# Side-chain substitutions in a minibinder against a PTS IIB component

The target was the lactose/cellobiose-specific IIB component of a phosphotransferase system (PTS), the bacterial machinery that couples sugar uptake to phosphorylation.

Target sequence: MAKTTIMLACAAGMSTSLLVTKMQAAADEKGLDTEIFAVPAPEVDDILSEKKVDVLLLGPQVRYLLDQFTEKLAQKNIPVGVIPMVDYGMMNGSKVLALAEELIGG

Starting binder, an 84-residue minibinder: GPGPAPGESEEAFRALLRLAIEILETALAKLSPEDMRKQIRYVIEFLEKGGVPPEYFREVRENMGDAERAIRILLRVVREILAN

Modelled complex:
């Protein structure tokens, strides 16, 4: 079964580990074989050169990069979305995972 | 002052205010003036949807020509709302 890979991009020095942990728990509960990880936004291009990524989610702190990443990743058929401020602020892993799934499926 | 939108808890509203401060502080510390303006517009949009009346942001809008000044004004506004 092919693993789904979800990458989050965040501002440098920002911790998203709790959100990632909650997203992973939600994926496990749904029986999804999902790899979820976060990197600082400047590292996105290097990571994409090294591994398959199915969707990129931008933290609200780097939302200003949305148009730039959407254009760049369209060439690779990788959808890009922005994590809603309320879901990020409340660490709602289930809703953020659902956003990723919608983007992949859409 | 402004409070949570219908159906939103006070805790959620205050969490949104704290996240707005973090976004603005990061922008002030690290971004170009044009990217600062993008983050200002984004934050204002979400705060208005969250129940903050648009008149709270008049001075911010009047100062968008100086992104650093506009962010500092917006930080003051958000911090004042959070303090109440």
């Amino acid at each position: 079964m092919a693993k789904t890979t979800i990458m989050l991009a965040c501002a440098a020095g920002m911790s998203t580990s709790l959100l990632v942990t909650k997203m992973q728990a939600a994926a496990d509960e749904k029986g999804l074989d999902t790899e979820i990880f976060a990197v600082p936004a400047p590292e996105v291009d290097d990571i994409l050169s090294e591994k398959k990524v199915d969707v990129l989610l931008l933290g609200p702190q780097v939302r200003y990069l949305l148009d730039q990443f959407t254009e760049k990743l369209a060439q690779k058929n990788i959808p890009v979305g922005v994590i809603p401020m309320v879901d990020y602020g409340m660490m709602n892993g289930s809703k953020v995972l659902a956003l990723a799934e919608e983007l992949i499926g859409g | 002052g402004p409070g949570p939108a219908p159906g939103e808890s006070e805790e959620a509203f205050r969490a949104l205010l704290r996240l707005a401060i973090e976004i603005l502080e990061t922008a002030l510390a690290k971004l170009s003036p044009e990217d600062m303006r993008k983050q200002i517009r984004y934050v204002i949009e979400f705060l208005e949807k969250g129940g903050v009346p648009p008149e709270y942001f008049r001075e911010v809008r009047e100062n968008m020509g100086d992104a650093e000044r506009a962010i500092r004004i917006l930080l003051r506004v958000v911090r004042e709302i959070l303090a109440n």

The site lay mainly on two stretches of the target, Pro60 to Tyr64 and Val82 to Met90, both containing loop and helix. The binder faced it with helices 1 and 2 and the loop between them. All structures and effects on binding described here were predicted by computation, and none was measured. Each mutant was made from the best design so far, called the template, and compared with it.

## 1. K30E

Lys30, in binder helix 1, hydrogen-bonded to the backbone of target Ala12. Reversing its charge left predicted affinity about the same. Glu30 made no stable target contact, so the original bond probably contributed little. The starting design remained the template.

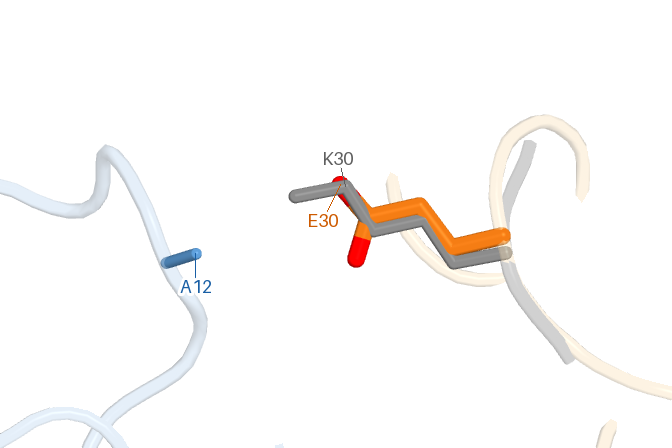
K30E beside target Ala12, with the old side chain gray, the new one orange and the target blue. The close-ups each come from a single predicted structure, whose polar contacts are dashed; the description keeps to bonds found in a majority of the models.

## 2. Y42N

In binder helix 2, Tyr42 lay against target Pro60, Arg63 and Met85. Predicted affinity decreased with asparagine, and tyrosine stayed. The mutant could not be placed reliably on the target, but a short polar side chain would presumably leave much of that surface uncovered.

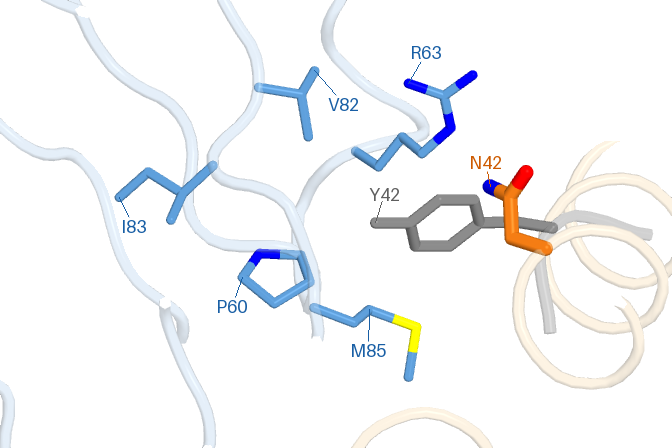
Y42N with target Pro60, Arg63, Val82, Ile83 and Met85.

## 3. Y42V

Valine next replaced the same binder tyrosine over target Pro60, Arg63 and Met85. This lowered predicted affinity and was not kept. Although the binding geometry was uncertain, the result suggested that hydrophobic character was insufficient without the ring's reach and shape.

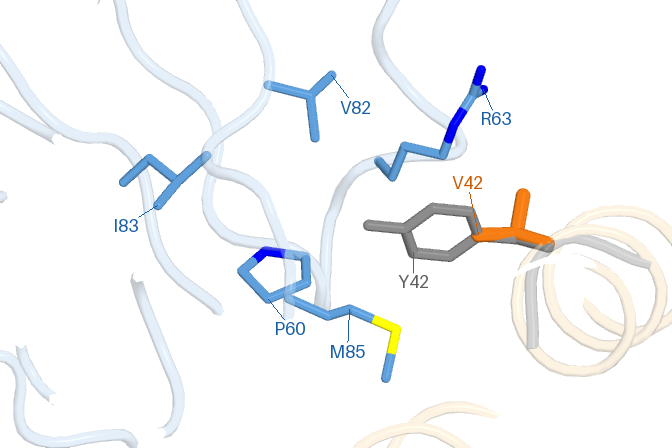
Y42V laid onto the template's pose, with target Pro60, Arg63, Val82, Ile83 and Met85.

## 4. L16Y

Leu16 of binder helix 1 touched target Met85 and Val86. Tyrosine made no appreciable difference to predicted affinity, so the template stood. The ring contacted only Val86, which suggested some latitude in how this part of the site was covered.

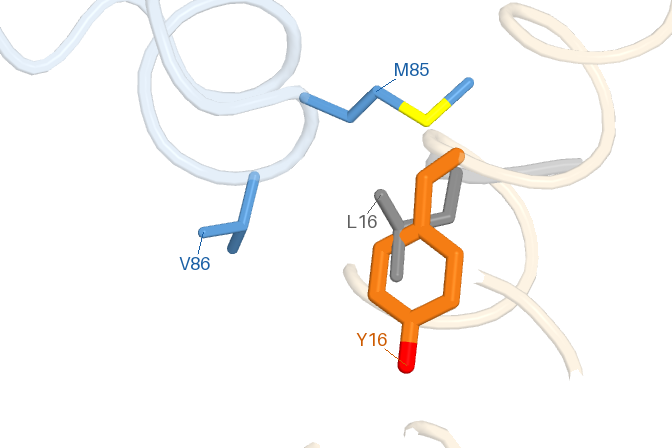
L16Y beside target Met85 and Val86.

## 5. L31H

From the binder's connecting loop, Leu31 rested on target Tyr64. Histidine brought a decrease in predicted affinity and was dropped. No dependable arrangement of the complex emerged; a polar, rigid ring may have matched the tyrosine less well than leucine did.

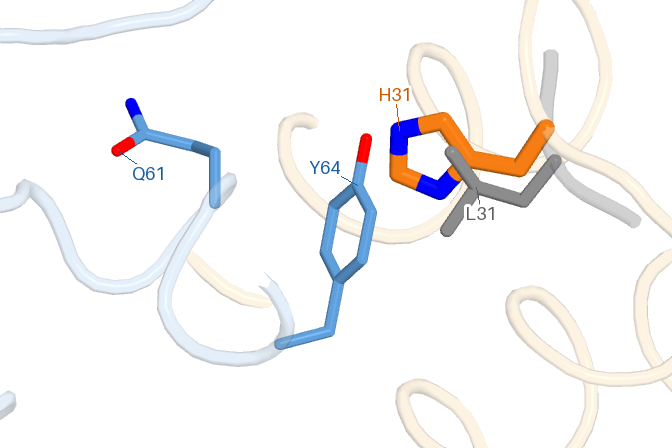
L31H near target Gln61 and Tyr64.

## 6. Q39W

Gln39, in binder helix 2, hydrogen-bonded to the backbone of target Pro60, Gln61 and Tyr64, and also leaned on Tyr64. With tryptophan, predicted affinity fell, so glutamine was retained. The new contacts could not be established, but a bulky indole was unlikely to reproduce the bonds of an amide, which can both donate and accept.

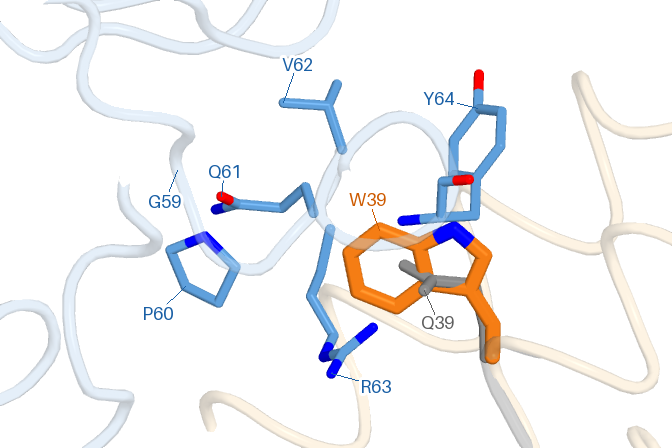
Q39W superposed on the template's pose, with target Gly59 through Tyr64.

## 7. Y42R

This mutant put arginine where binder Tyr42 met target Pro60, Arg63 and Met85. Predicted affinity decreased, and the template was unchanged. The binder's placement was unresolved. Arginine offered length but no aromatic ring, and its charge may have been unfavorable near target Arg63.

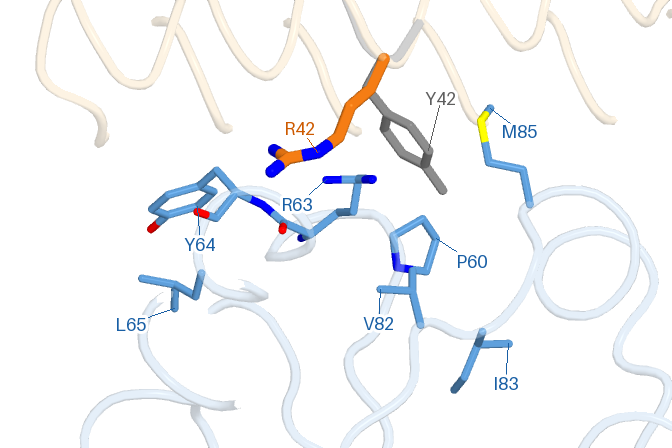
Y42R laid onto the template's pose, with target Pro60, Arg63, Tyr64, Leu65, Val82, Ile83 and Met85.

## 8. I23Q

Ile23 of binder helix 1 sat against target Pro60, Gln61 and Met85. Glutamine reduced predicted affinity and was set aside. There was no trustworthy model of its contacts, though burying a polar amide beside proline and methionine would plausibly be costly.

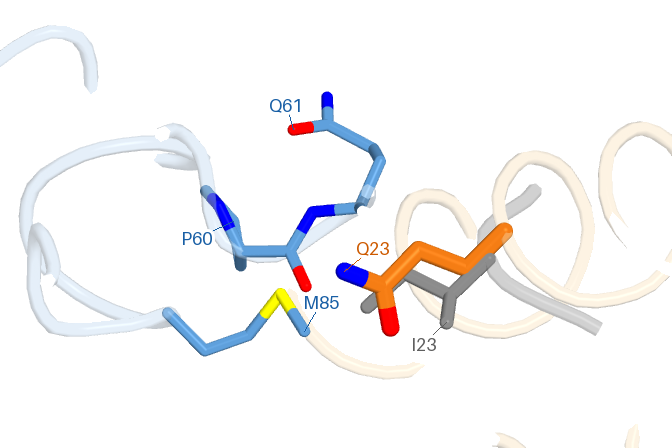
I23Q with target Pro60, Gln61 and Met85.

## 9. A20K

Ala20, also in binder helix 1, only grazed target Met85. Lysine caused a large decrease in predicted affinity, and alanine stayed. The mutant had no well-defined position on the target. A long, charged side chain probably could not fit where the helix passed so near Met85.

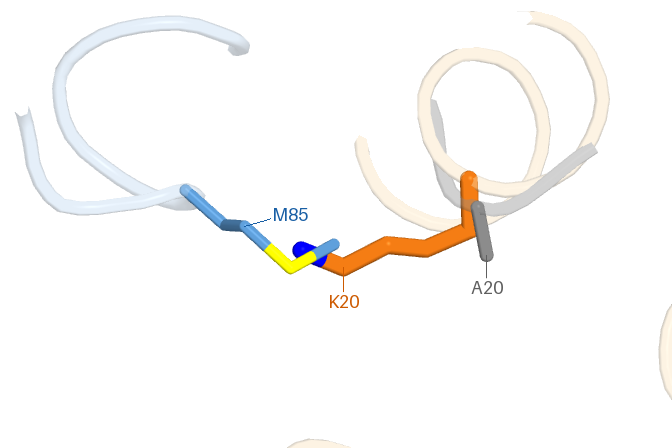
A20K superposed on the template's pose, beside target Met85.

## 10. I23L

Binder Ile23, in contact with target Pro60, Gln61 and Met85, was exchanged for its isomer. Predicted affinity went down, and leucine was not adopted. The complex could not be modelled with confidence, but since the two residues are alike in size and hydrophobicity, the position of the branch likely mattered.

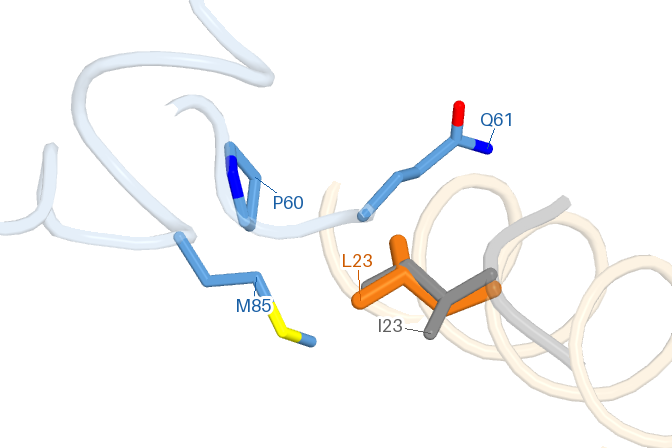
I23L beside target Pro60, Gln61 and Met85.

## 11. G50A

Gly50 of binder helix 2 had no persistent contact with the target. Predicted affinity was essentially unchanged with alanine, and the template kept glycine. Ala50 did not engage the target either. Elsewhere, binder Ala12 gained contact with target Met90, while target Tyr64 lost its contact with binder Lys38 and its backbone hydrogen bond to binder Gln39. These shifts may have offset one another.

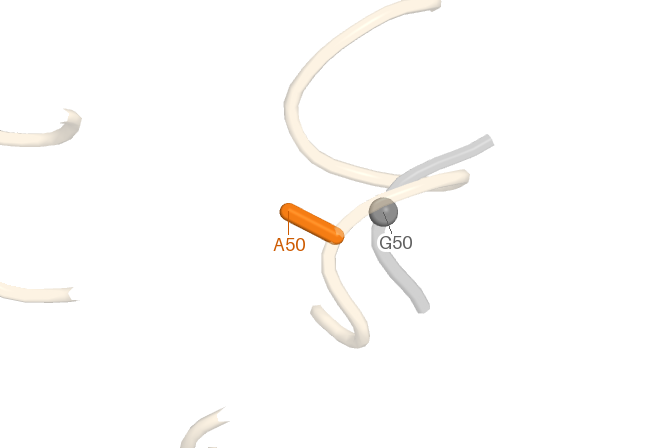
G50A, with no target residue near enough to draw.

## 12. E22D

Glu22 in binder helix 1 touched target Met14. Shortening it to aspartate held predicted affinity about level and did not displace the template. Asp22 kept that contact and added a hydrogen bond to target Gln61. Such a bond may gain little when it merely replaces bonds to water.

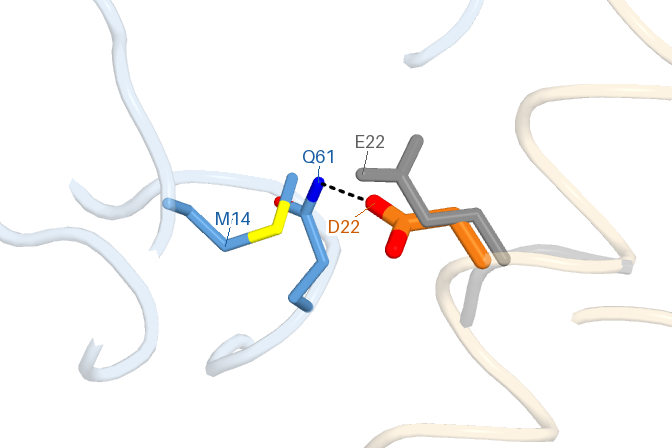
E22D with target Met14 and Gln61.

## 13. L19M

Leu19 of binder helix 1 nestled against target Pro60, Met85 and Tyr88. Methionine produced a large increase in predicted affinity, and this mutant became the template. Met19 kept those partners and also reached target Gln61. In addition, binder Ala15 now touched target Gly89 and Met90, and binder Val43 met target Met85. The longer, more flexible side chain probably fitted this largely nonpolar patch better and let both helices settle against the target.

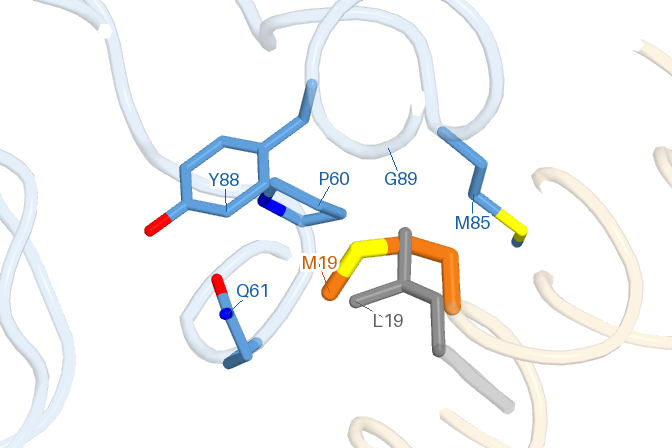
L19M among target Pro60, Gln61, Met85, Tyr88 and Gly89.

## 14. L31W

On the new template, tryptophan replaced binder Leu31, the loop residue against target Tyr64. Predicted affinity decreased sharply, so leucine remained. No reliable bound structure was obtained. Taken with the histidine mutant, the result suggested that this corner suited a compact aliphatic side chain better than a rigid ring.

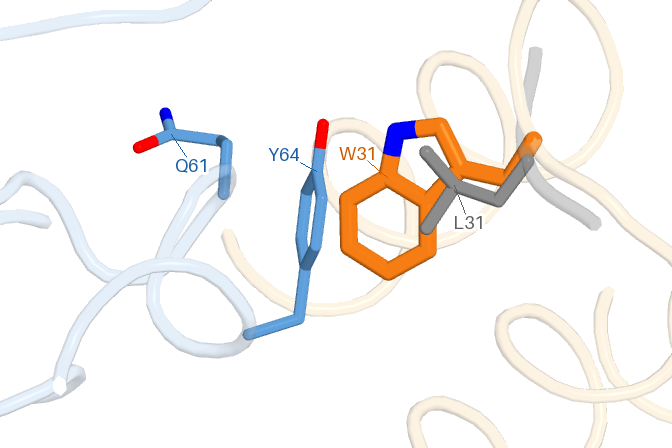
L31W near target Gln61 and Tyr64.

## 15. I23V

Valine trimmed a carbon from binder Ile23, which contacted target Pro60, Gln61 and Met85. Predicted affinity increased, and I23V joined L19M in the template. Val23 stayed on Pro60 and Gln61 but did not reach Met85 in this model, so the contacts alone did not explain the gain. Unlike leucine and glutamine, valine shares isoleucine's beta branch, and it may have preserved that fit with less crowding.

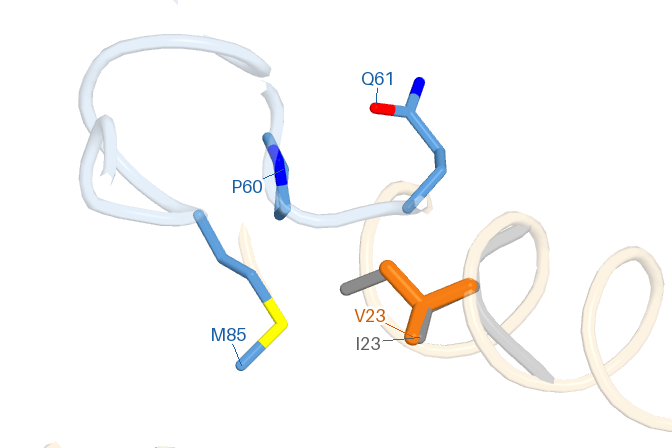
I23V with target Pro60, Gln61 and Met85.

## 16. A29E

Ala29 of binder helix 1 made no lasting target contact. Predicted affinity hardly moved with glutamate, which was not carried forward. Glu29 likewise stayed clear of the target, its charge presumably left in solvent.

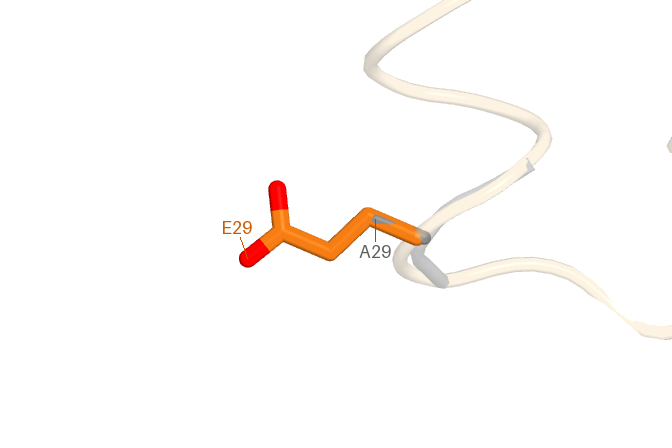
A29E, with no target residue close enough to show.

## 17. Y42F

This substitution removed the hydroxyl from binder Tyr42, the ring against target Pro60, Arg63 and Met85. The mutant roughly matched the template in predicted affinity, and tyrosine stayed. Phe42 retained those contacts and also touched target Val82. Set beside asparagine, valine and arginine, it pointed to the aromatic ring as the important feature, with the hydroxyl dispensable.

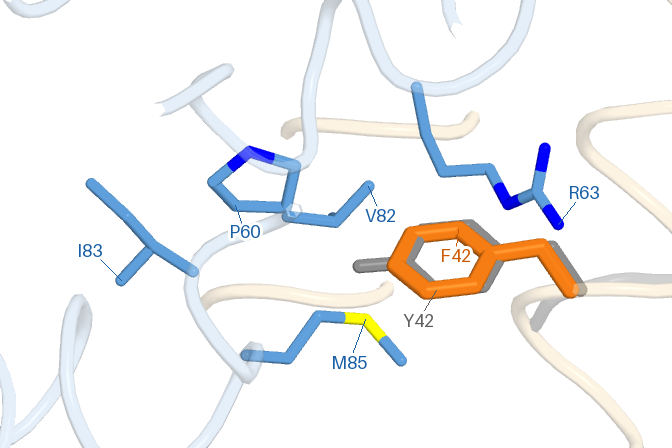
Y42F with target Pro60, Arg63, Val82, Ile83 and Met85.

## 18. F46E

Phe46, in binder helix 2, rested on target Met85. Glutamate raised predicted affinity and entered the template alongside L19M and I23V. Glu46 still lay against Met85 and now hydrogen-bonded to its backbone. Its methylenes probably preserved enough packing while the carboxylate accepted a bond that phenylalanine could not.

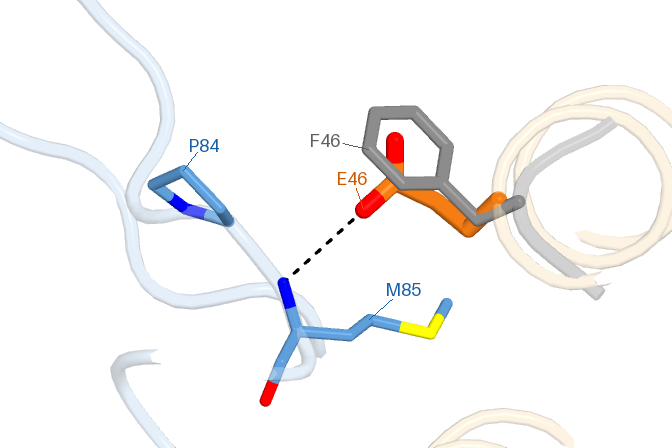
F46E beside target Pro84 and Met85.

## 19. M19L

Binder Met19, touching target Pro60, Gln61, Met85 and Tyr88, was returned to leucine with Val23 and Glu46 in place. A decrease in predicted affinity followed, and methionine was kept. Leu19 lost Gln61 while holding the other contacts, which supported the idea that methionine's reach mattered in this background too.

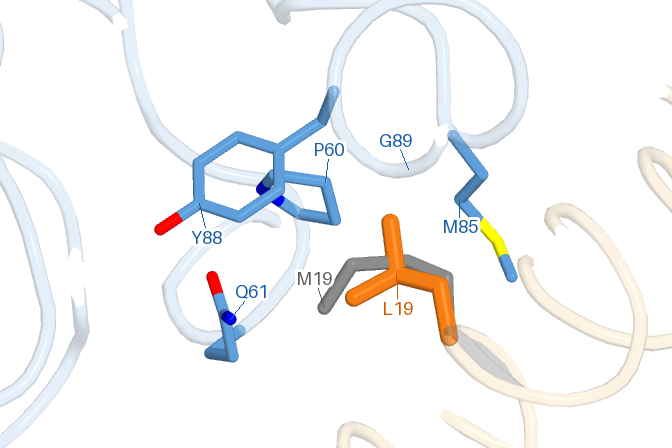
M19L among target Pro60, Gln61, Met85, Tyr88 and Gly89.

## The final design and what the target wants

The best design carried L19M, I23V and F46E, and its predicted affinity was far higher than that of the starting binder. Its interface was modelled with confidence, and in that model binder Val23 touched target Met85 as well as Pro60 and Gln61.

Final sequence: GPGPAPGESEEAFRALLRMAIEVLETALAKLSPEDMRKQIRYVIEELEKGGVPPEYFREVRENMGDAERAIRILLRVVREILAN

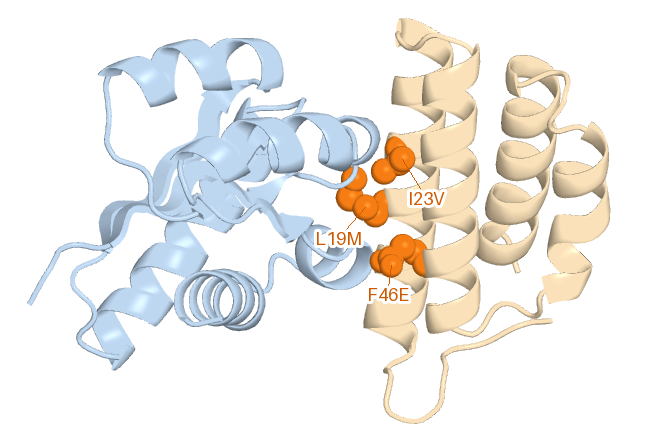
The whole final complex, with the target pale blue, the binder pale orange and the side chains that differ from the start as orange spheres.

The predictions favored a binder that surrounded target Pro60 and Met85 with closely fitted, mostly nonpolar side chains. That meant flexible methionine at binder position 19, small, beta-branched valine at 23, and an aromatic ring, either tyrosine or phenylalanine, at 42. Leucine at 31 suited target Tyr64, and alanine at 20 appeared to leave room for target Met85. The favored polar residues, binder Gln39 and Glu46, each combined packing with hydrogen bonding to the target's backbone.

Binder positions 16, 22, 29, 30 and 50 each tolerated the one substitution tried, without a predicted gain. The predictions argued against lysine at 20, glutamine or leucine at 23, histidine or tryptophan at 31, tryptophan at 39, and loss of the aromatic ring at 42.